Editing a minibinder against archaeal SepF

The target is the cell division protein SepF, or possibly one domain of it, from an unclassified member of Candidatus Altiarchaeales.

Target sequence: MVWKKLIGKAEEEEEEEEIDIEAYLSELDIREGKIIEREDIVYVKAIDISGEDNLEEVKAELNKNNIVVANVKNILSDKLILREIVDKLKNMCAEIGGDLGRISEYKILVVPSGMRIVHRA

The site is a hydrophobic stretch of strands, including target V44, I67, L109 and V111, with Y106 and K107 in a nearby loop and an open backbone edge from G114 to V118. The starting design is a 94-residue minibinder that pairs one of its strands with that edge.

Starting sequence: GKIIRRYYPKRVKIKGKEYPIIPTQNVYIEDDDEDDEVDVIVVIQIEPVPGKSIIILIVTEDGIFPVIQEIPGKKSLEFTPDDVEVELEEEVIN

The predicted pose of the binder on its target:
């Protein structure tokens, strides 16, 4: 009895298809009107930077394997503070093995360990 | 009334080859900045080699900024930002 159930079930699932559990779960959540956080999805978070507290927020997101768009508009007028913040972001990336790059006048793309930004040749 | 515009990725090509878009939240949020700069960021995830590499495209008004999640010991697809073509679909919400 048990042997027949195990063989039929396993063969049927393995022979017909590899079930993509990740895609299946995503379909169910969309159908029910819910969005859930998943580890295989890389999220991009926007963080306004005015001081060191915001840098801790950036670090936390990078540790979650998320990408950050750091908005430095609020400190553009203070070249000394801006330079200090950018240097701290560079140091943060160097420590974890991440990357960063400017994507607009006041937005800096910051990526976690194991990721890199593709540059122009 | 405020008009809300959302942009969804429709098609992605890199060096002329089309890649399937990995389903994520399926919704992009437009950053609406009244009478100032409009900050539109569309995030697209693709898997050029299934199970081996992930590319995240940050699409803005200023350009496309690709990010590669590296797999140790494997080379990722070689390309530049200019090799990337993106088509978006616009949805207007009242």
């Amino acid at each position: 009895m048990v042997w027949k159930k195990l063989i039929g079930k396993a063969e049927e699932e393995e022979e017909e298809e590899e079930i993509d559990i990740e895609a299946y779960l995503s379909e169910l959540d969309i159908r029910e009107g819910k969005i859930i956080e998943r580890e295989d999805i890389v999220y991009v978070k926007a963080i306004d930077i005015s001081g060191e507290d915001n840098l801790e927020e950036v670090k936390a997101e990078l540790n979650k394997n998320n990408i950050v768009v750091a908005n430095v508009k609020n400190i553009l007028s203070d070249k000394l503070i801006l330079r200090e913040i950018v240097d701290k972001l560079k140091n943060m990336c160097a420590e974890i093995g991440g990357d960063l790059g400017r994507i607009s006048e006041y937005k800096i793309l910051v990526v976690p360990s194991g990721m890199r930004i593709v540059h122009r040749a | 009334g405020k008009i809300i515009r959302r942009y969804y990725p429709k098609r992605v090509k890199i060096k002329g080859k089309e890649y399937p878009i990995i389903p994520t939240q399926n919704v992009y949020i437009e950053d609406d900045d009244e009478d100032d700069e409009v900050d539109v960021i569309v995030v697209i995830q693709i898997e050029p080699v299934p199970g081996k590499s992930i590319i995240i495209l940050i699409v803005t008004e200023d350009g496309i900024f690709p990010v590669i999640q590296e797999i140790p010991g494997k080379k990722s697809l070689e390309f530049t930002p200019d090799d990337v073509e993106v088509e978006l679909e616009e949805e207007v919400i009242n």

Every structure and outcome here comes from computation, with nothing measured. Each variant is built on the running best and compared with it.

Variant 1. I56G/P66H is a much poorer predicted binder than the starting design. In the start, binder I56 rests against target V42 and I67, while binder P66 lies on target V118 and shares a backbone hydrogen bond with it. The variant cannot be placed on the target with confidence, so there are no new contacts to compare. Glycine removes a hydrophobic side chain and tends to weaken strands, and histidine swaps a rigid ring for a larger, polar group at the paired edge. Either could be responsible. The start remains the running best.

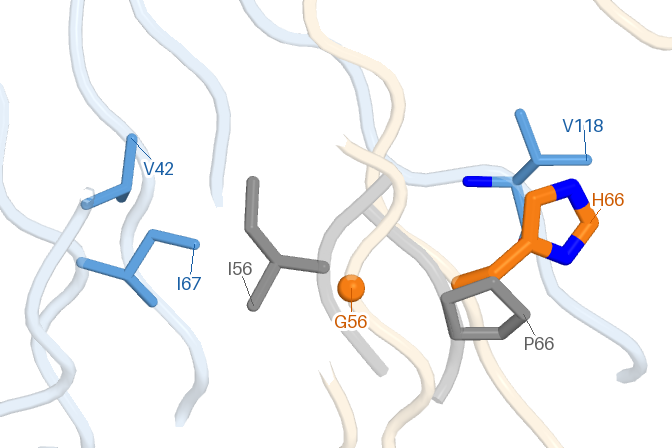
I56G and P66H with target V42, I67 and V118, showing old side chains in gray, new ones in orange and target residues in blue. Each close-up shows one of several predicted models, with close polar atoms joined by dashes; the discussion ignores those that don't recur across predictions.

Variant 2. Q45L leaves predicted binding about where it was. Binder Q45 hydrogen-bonds to the backbone of target D40 and V42. Leucine has no polar group to do that and finds no lasting contact. The binder moves, losing the touch between its I56 and target V42, among others, while its S76 gains a hydrogen bond to target R116. The glutamine's bonds appear dispensable, but the edit brings no gain and is dropped.

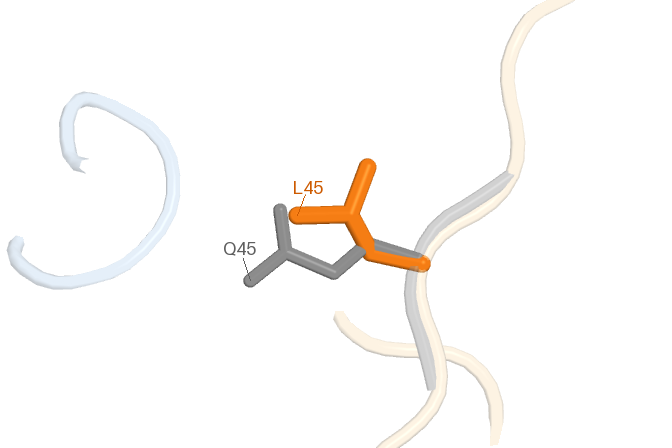
Q45L, with the old binder overlaid on the new pose and no target residue near enough to draw.

Variant 3. With D39E, the design is neither a better nor a poorer predicted binder. Binder D39 sits in a loop and forms a salt bridge with target K107. Glutamate keeps that bridge in a shifted pose and, being one carbon longer, also reaches target Y106 to hydrogen-bond and lie against it. The added contacts do not register in the outcome, so aspartate stays.

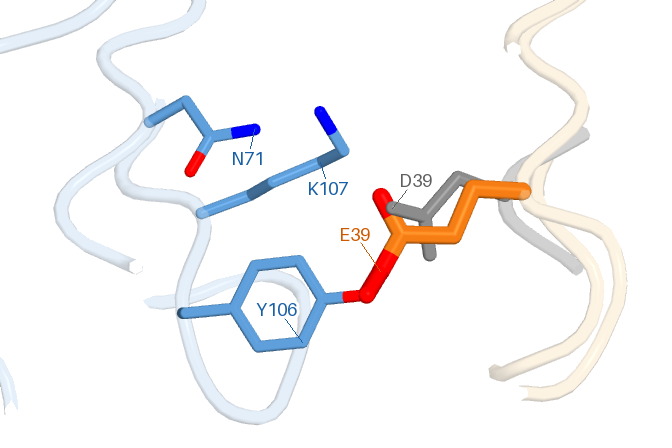
D39E with target N71, Y106 and K107, the old binder overlaid on the new pose.

Variant 4. D39P/K52Y is a better predicted binder. Proline gives up the salt bridge to target K107 and makes no consistent contact of its own, and binder position 52 has none as either lysine or tyrosine. The pose changes so that binder I41 meets target K107, while binder Q69 leaves target M115 and binder E70 loses its backbone bond to target G114. These contacts do not explain the gain. Proline may restrict its loop to a useful shape, but neither edit is tested alone. Both are carried forward in the new running best.

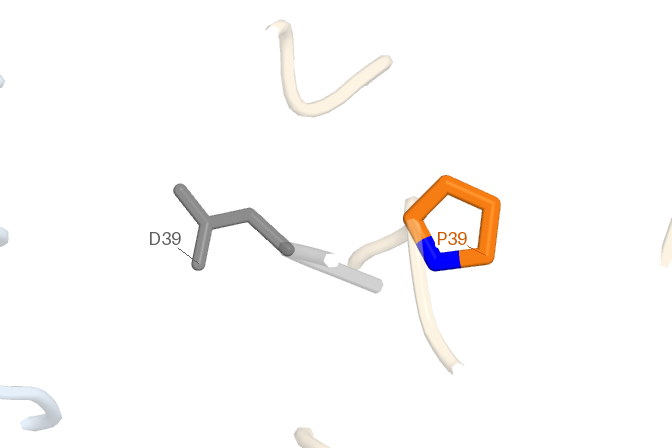
D39P, with the old binder overlaid on the new pose and no target residue within drawing range.

Variant 5. D31E/E91D makes no real difference to predicted binding. In the running best, binder D31 hydrogen-bonds to target Y106. The longer glutamate instead forms a salt bridge with target K107 as the pose adjusts. Binder position 91 has no regular partner with either acid. This looks like an even trade of polar contacts, and neither edit is kept.

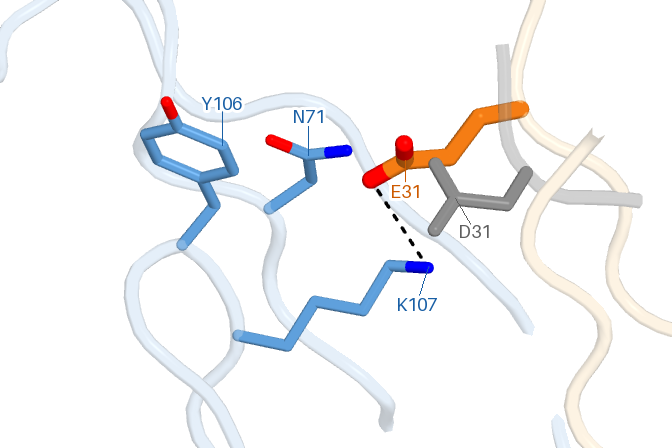
D31E with target N71, Y106 and K107, the old binder superimposed on the new pose.

Variant 6. F65N is about as good a predicted binder as the running best. Binder F65 leans on target I103, and the smaller, polar asparagine still does. The binder resettles, with its Q45, D62 and Q69 reaching target I41, S104 and M115 respectively, while its V40 comes off target W3. An aromatic ring does not seem necessary beside target I103. The edit is not retained.

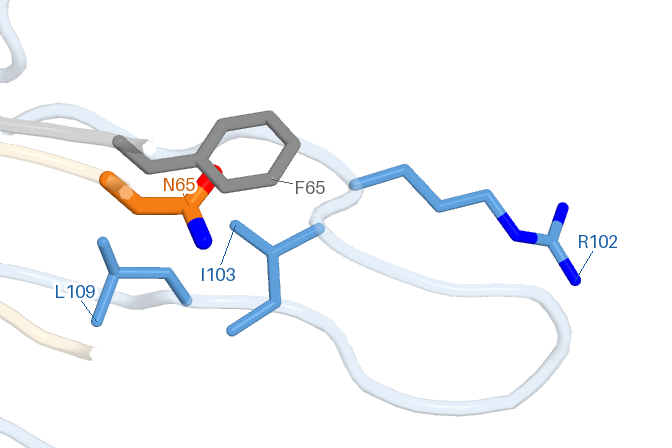
F65N with target R102, I103 and L109.

Variant 7. For V40Y, predicted binding is essentially unchanged. Binder V40 sits against target W3, in a helix near the start of the target chain, whereas tyrosine only grazes target K4. Binder Y7 and V42 also lose target W3, perhaps because the larger ring displaces it. Meanwhile binder Q69 regains target M115 and binder E70 regains its backbone bond to target G114, which may compensate. Valine stays.

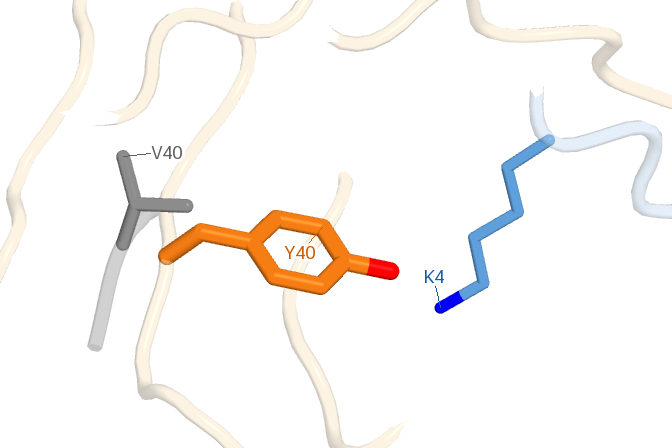
V40Y with target K4, the old binder overlaid on the new pose.

Variant 8. I22T comes out level with the running best as a predicted binder. Binder I22 lies against target R38, and the smaller, more polar threonine lets that contact go. In the altered pose, binder P39 meets target Y106, binder P48 meets target D40, and binder T60 hydrogen-bonds to the backbone of target I103. The contact with target R38 seems replaceable, and the edit is set aside.

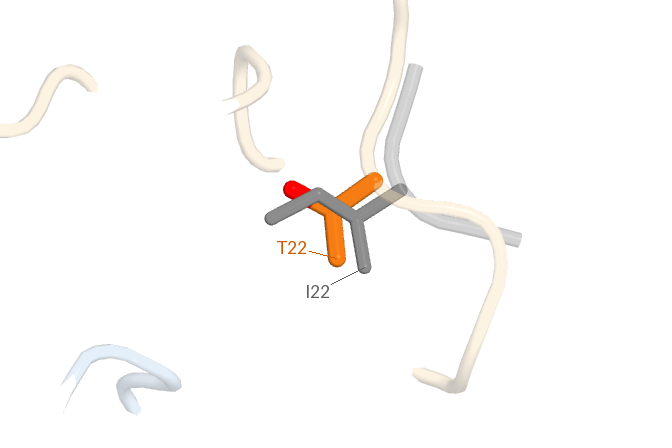
I22T, with the old binder superimposed on the new pose and no target residue close enough to show.

Variant 9. Y7R/D33E is a poorer predicted binder. Binder Y7 covers target W3 and I7, nonpolar side chains that suit an aromatic ring, and arginine holds neither. Binder D33 only brushes target K73, and glutamate has no stable partner. Binder V40 and V42 also leave target W3 and binder E47 loses a salt bridge to target R38, although the Q69 and E70 contacts return as in variant 7. Losing the ring is a plausible cause, but variant 7 lost the same Y7 contacts without penalty, and D33E cannot be excluded. Both edits are dropped.

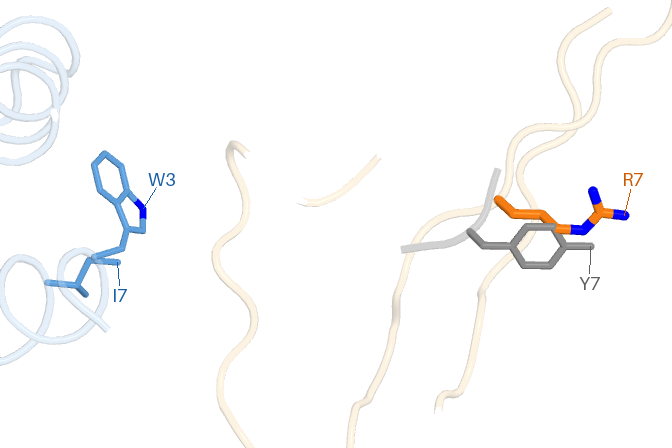
Y7R with target W3 and I7.

Variant 10. F79Q/E91F also gives a poorer predicted binder. Binder position 79 only skims target V118, whether phenylalanine or glutamine, and position 91 has no settled contact before or after. The binder shifts, its V40 leaving target W3 while its Q69 and E70 recover target M115 and G114. The contacts offer little explanation. Removing one hydrophobic ring and putting another in place of a charge could disturb the binder's own fold, though that is only an inference. The running best stands.

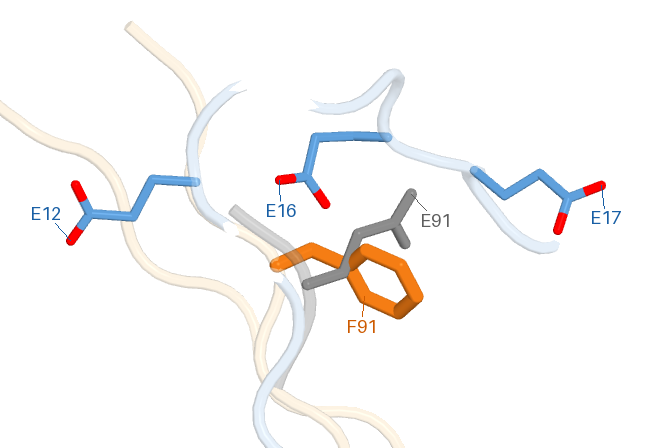
E91F with target E12, E16 and E17.

Variant 11. F65W yields a comparable predicted binder. Tryptophan rests on target I103 just as binder F65 does. In the adjusted pose, binder Q25 gains target Y43 and a hydrogen bond to the backbone of target V44, while binder I56 loses target I67 and binder I41 loses target K107, among other changes. Together with variant 6, this suggests that position 65 tolerates a wide range of size and polarity. Phenylalanine is kept.

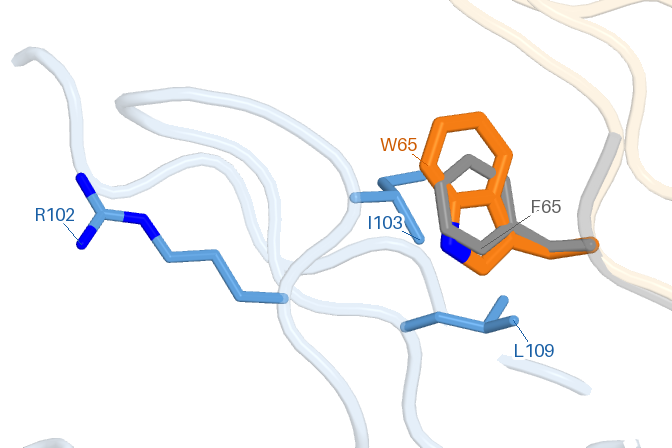
F65W with target R102, I103 and L109.

Variant 12. E89Y/E90R is no better and no poorer a predicted binder. Binder E89 has no firm contact, and binder E90 only lightly meets target I7, A10 and E11. The tyrosine now lies against target E17, I21 and Y24, and the arginine contacts target E11 and forms a salt bridge with target E14. Binder Y8 also picks up target L25. A positive charge suits this acidic stretch, but the stretch is probably flexible, which could make contacts there worth little. Neither edit goes forward.

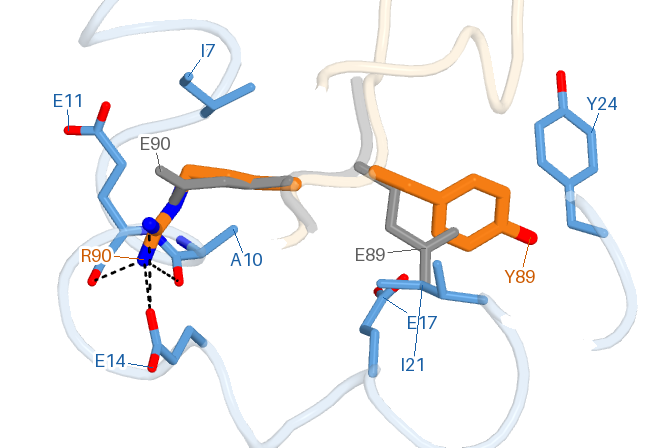
E89Y and E90R with target I7, A10, E11, E14, E17, I21 and Y24, the old binder overlaid on the new pose.

Variant 13. After D31N, predicted binding holds steady. Asparagine keeps the hydrogen bond that binder D31 makes to target Y106, and binder I29 gains a contact with target K107. An amide can hydrogen-bond to a tyrosine much as a carboxylate can, so the negative charge seems optional here. The running best keeps D31.

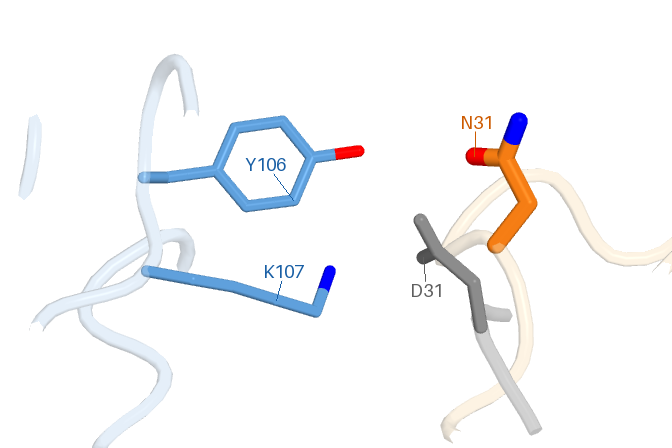
D31N with target Y106 and K107.

Variant 14. V38D matches the running best as a predicted binder. Binder position 38 is in a loop and makes no persistent target contact as valine or aspartate, and the other contacts are unchanged. A side chain that the interface does not use can often take a charge at little cost. The edit is not adopted.

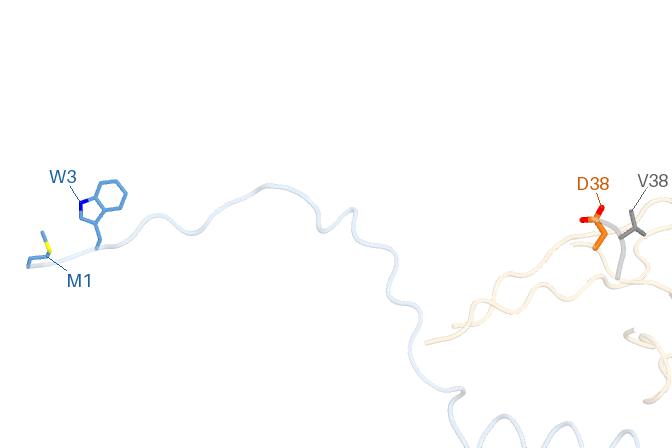
V38D with target M1 and W3.

Variant 15. E34Q has no appreciable effect on predicted binding. Neither the acid nor the amide at this binder loop position engages the target reliably. Nearby, binder V40 leaves target W3 and takes over target K107 from binder I41. That exchange appears to be neutral, and glutamate stays.

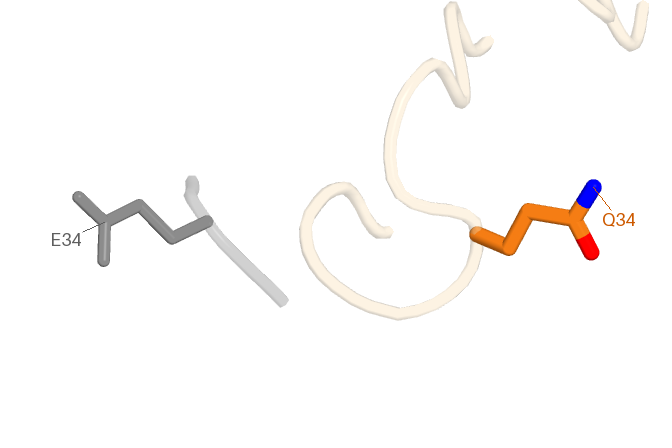
E34Q, with the old binder overlaid on the new pose and no target residue near enough to appear.

Variant 16. G63Y is a similar predicted binder to the running best. Binder G63 is only just in touch with target V2. Tyrosine reaches target R120, whose flat, charged group can sit well against an aromatic ring, while binder V40 loses target W3. There is evidently room for a large side chain in the model, but no net benefit, so the edit is left out.

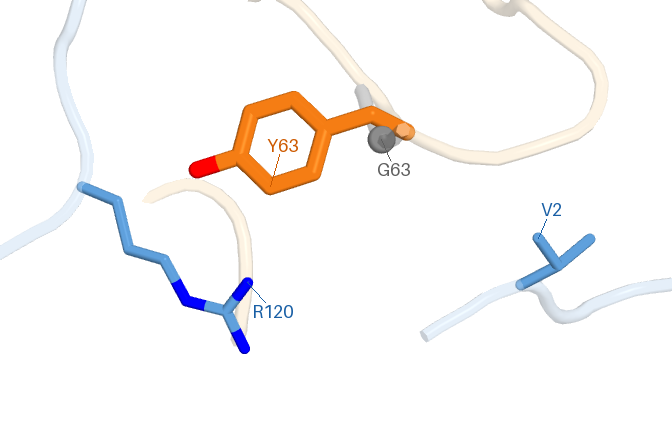
G63Y with target V2 and R120.

Variant 17. P23G is a better predicted binder. Binder P23, in a strand, makes only glancing contact with target I35, and glycine has no lasting contact. The pose shifts so that binder Q25 lies against target Y43 and hydrogen-bonds to the backbone of target V44, and the backbone of binder P39 bonds to target W3. In exchange, binder V40 loses target W3, I41 loses target K107, and Q45 loses its bond to target D40. Proline fits strands poorly, so removing it may let this one settle against the target. The same Q25 contacts appeared in variant 11 without a gain, so they are unlikely to be the whole reason. P23G joins the running best.

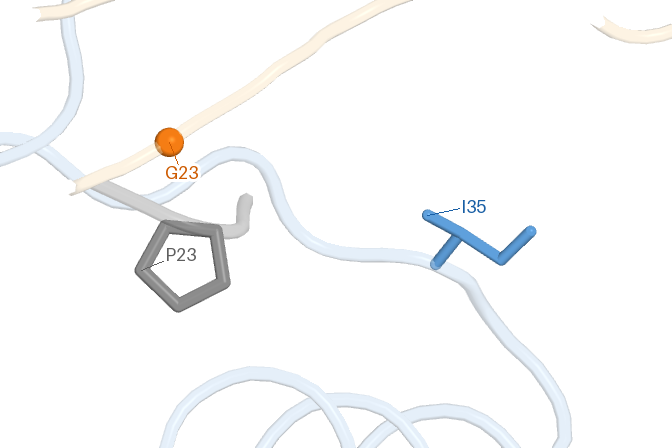
P23G with target I35.

Variant 18. I29F/K75E is a poorer predicted binder. Binder I29 hardly reaches target A46, whereas phenylalanine presses against target A46, N71 and K107. Binder position 75 has no dependable contact with either charge, and binder Q45 gains target I41 and its old bond to target D40. The added contacts do not account for the decline. The ring may crowd its surroundings, or the charge reversal may be unfavorable with such an acidic target. Both edits are dropped.

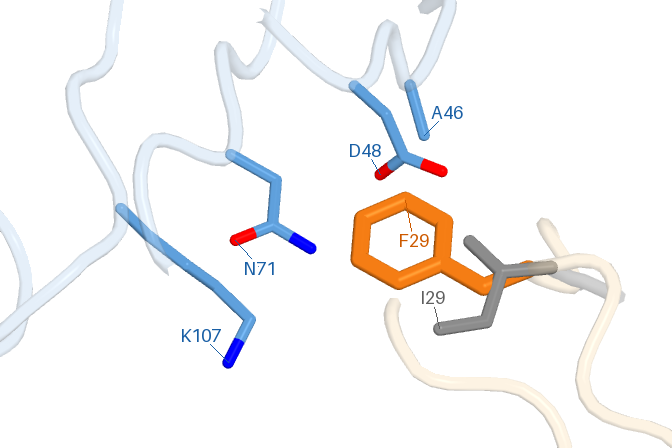
I29F with target A46, D48, N71 and K107, the old binder overlaid on the new pose.

The overall best is variant 17, which carries P23G/D39P/K52Y. It is a far better predicted binder than the start, and its interface is modelled with confidence.

Final sequence: GKIIRRYYPKRVKIKGKEYPIIGTQNVYIEDDDEDDEVPVIVVIQIEPVPGYSIIILIVTEDGIFPVIQEIPGKKSLEFTPDDVEVELEEEVIN

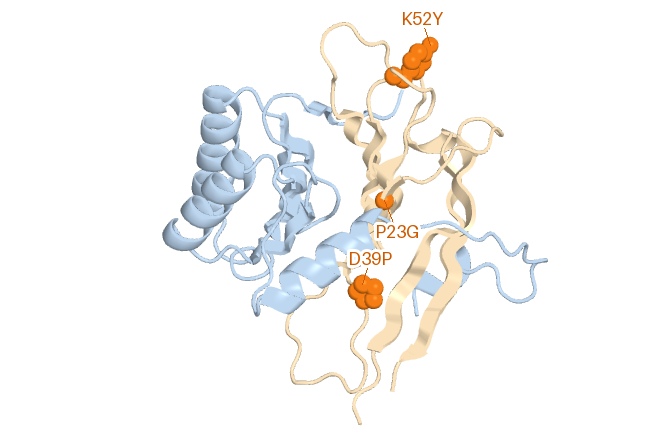
The final complex, with the target in pale blue, the binder in pale orange and side chains that differ from the start as orange spheres.

For this target, the predictions favor a paired strand backed by hydrophobic side chains. Binder P66, I68 and E70 make backbone bonds to target V118, R116 and G114. Binder V27, I41, V43, I56, I58 and V67 supply branched, nonpolar side chains over target V42, V44, I67, V69, L109, V111 and M115. Binder Y7, V42, V59 and L88 gather around target W3, and binder Q25 offers a polar group to the backbone of target V42 and V44. Acids meet the target's positive charges, with binder E61 and D62 at K107, E70 at R116 and D82 at R120. Many of these positions were never edited, so their roles are read from the model alone.

The predictions also favor glycine over proline at binder position 23 and the P39/Y52 pair, while positions 31, 34, 38 and 65 accept the substitutions tried. They disfavor I56G/P66H most strongly, and also Y7R/D33E, F79Q/E91F and I29F/K75E, each judged only as a pair. Avoid stripping nonpolar side chains from the main contact surface, and avoid adding bulk or salt bridges at its rim just to make more contacts, since that alone did not improve predicted binding.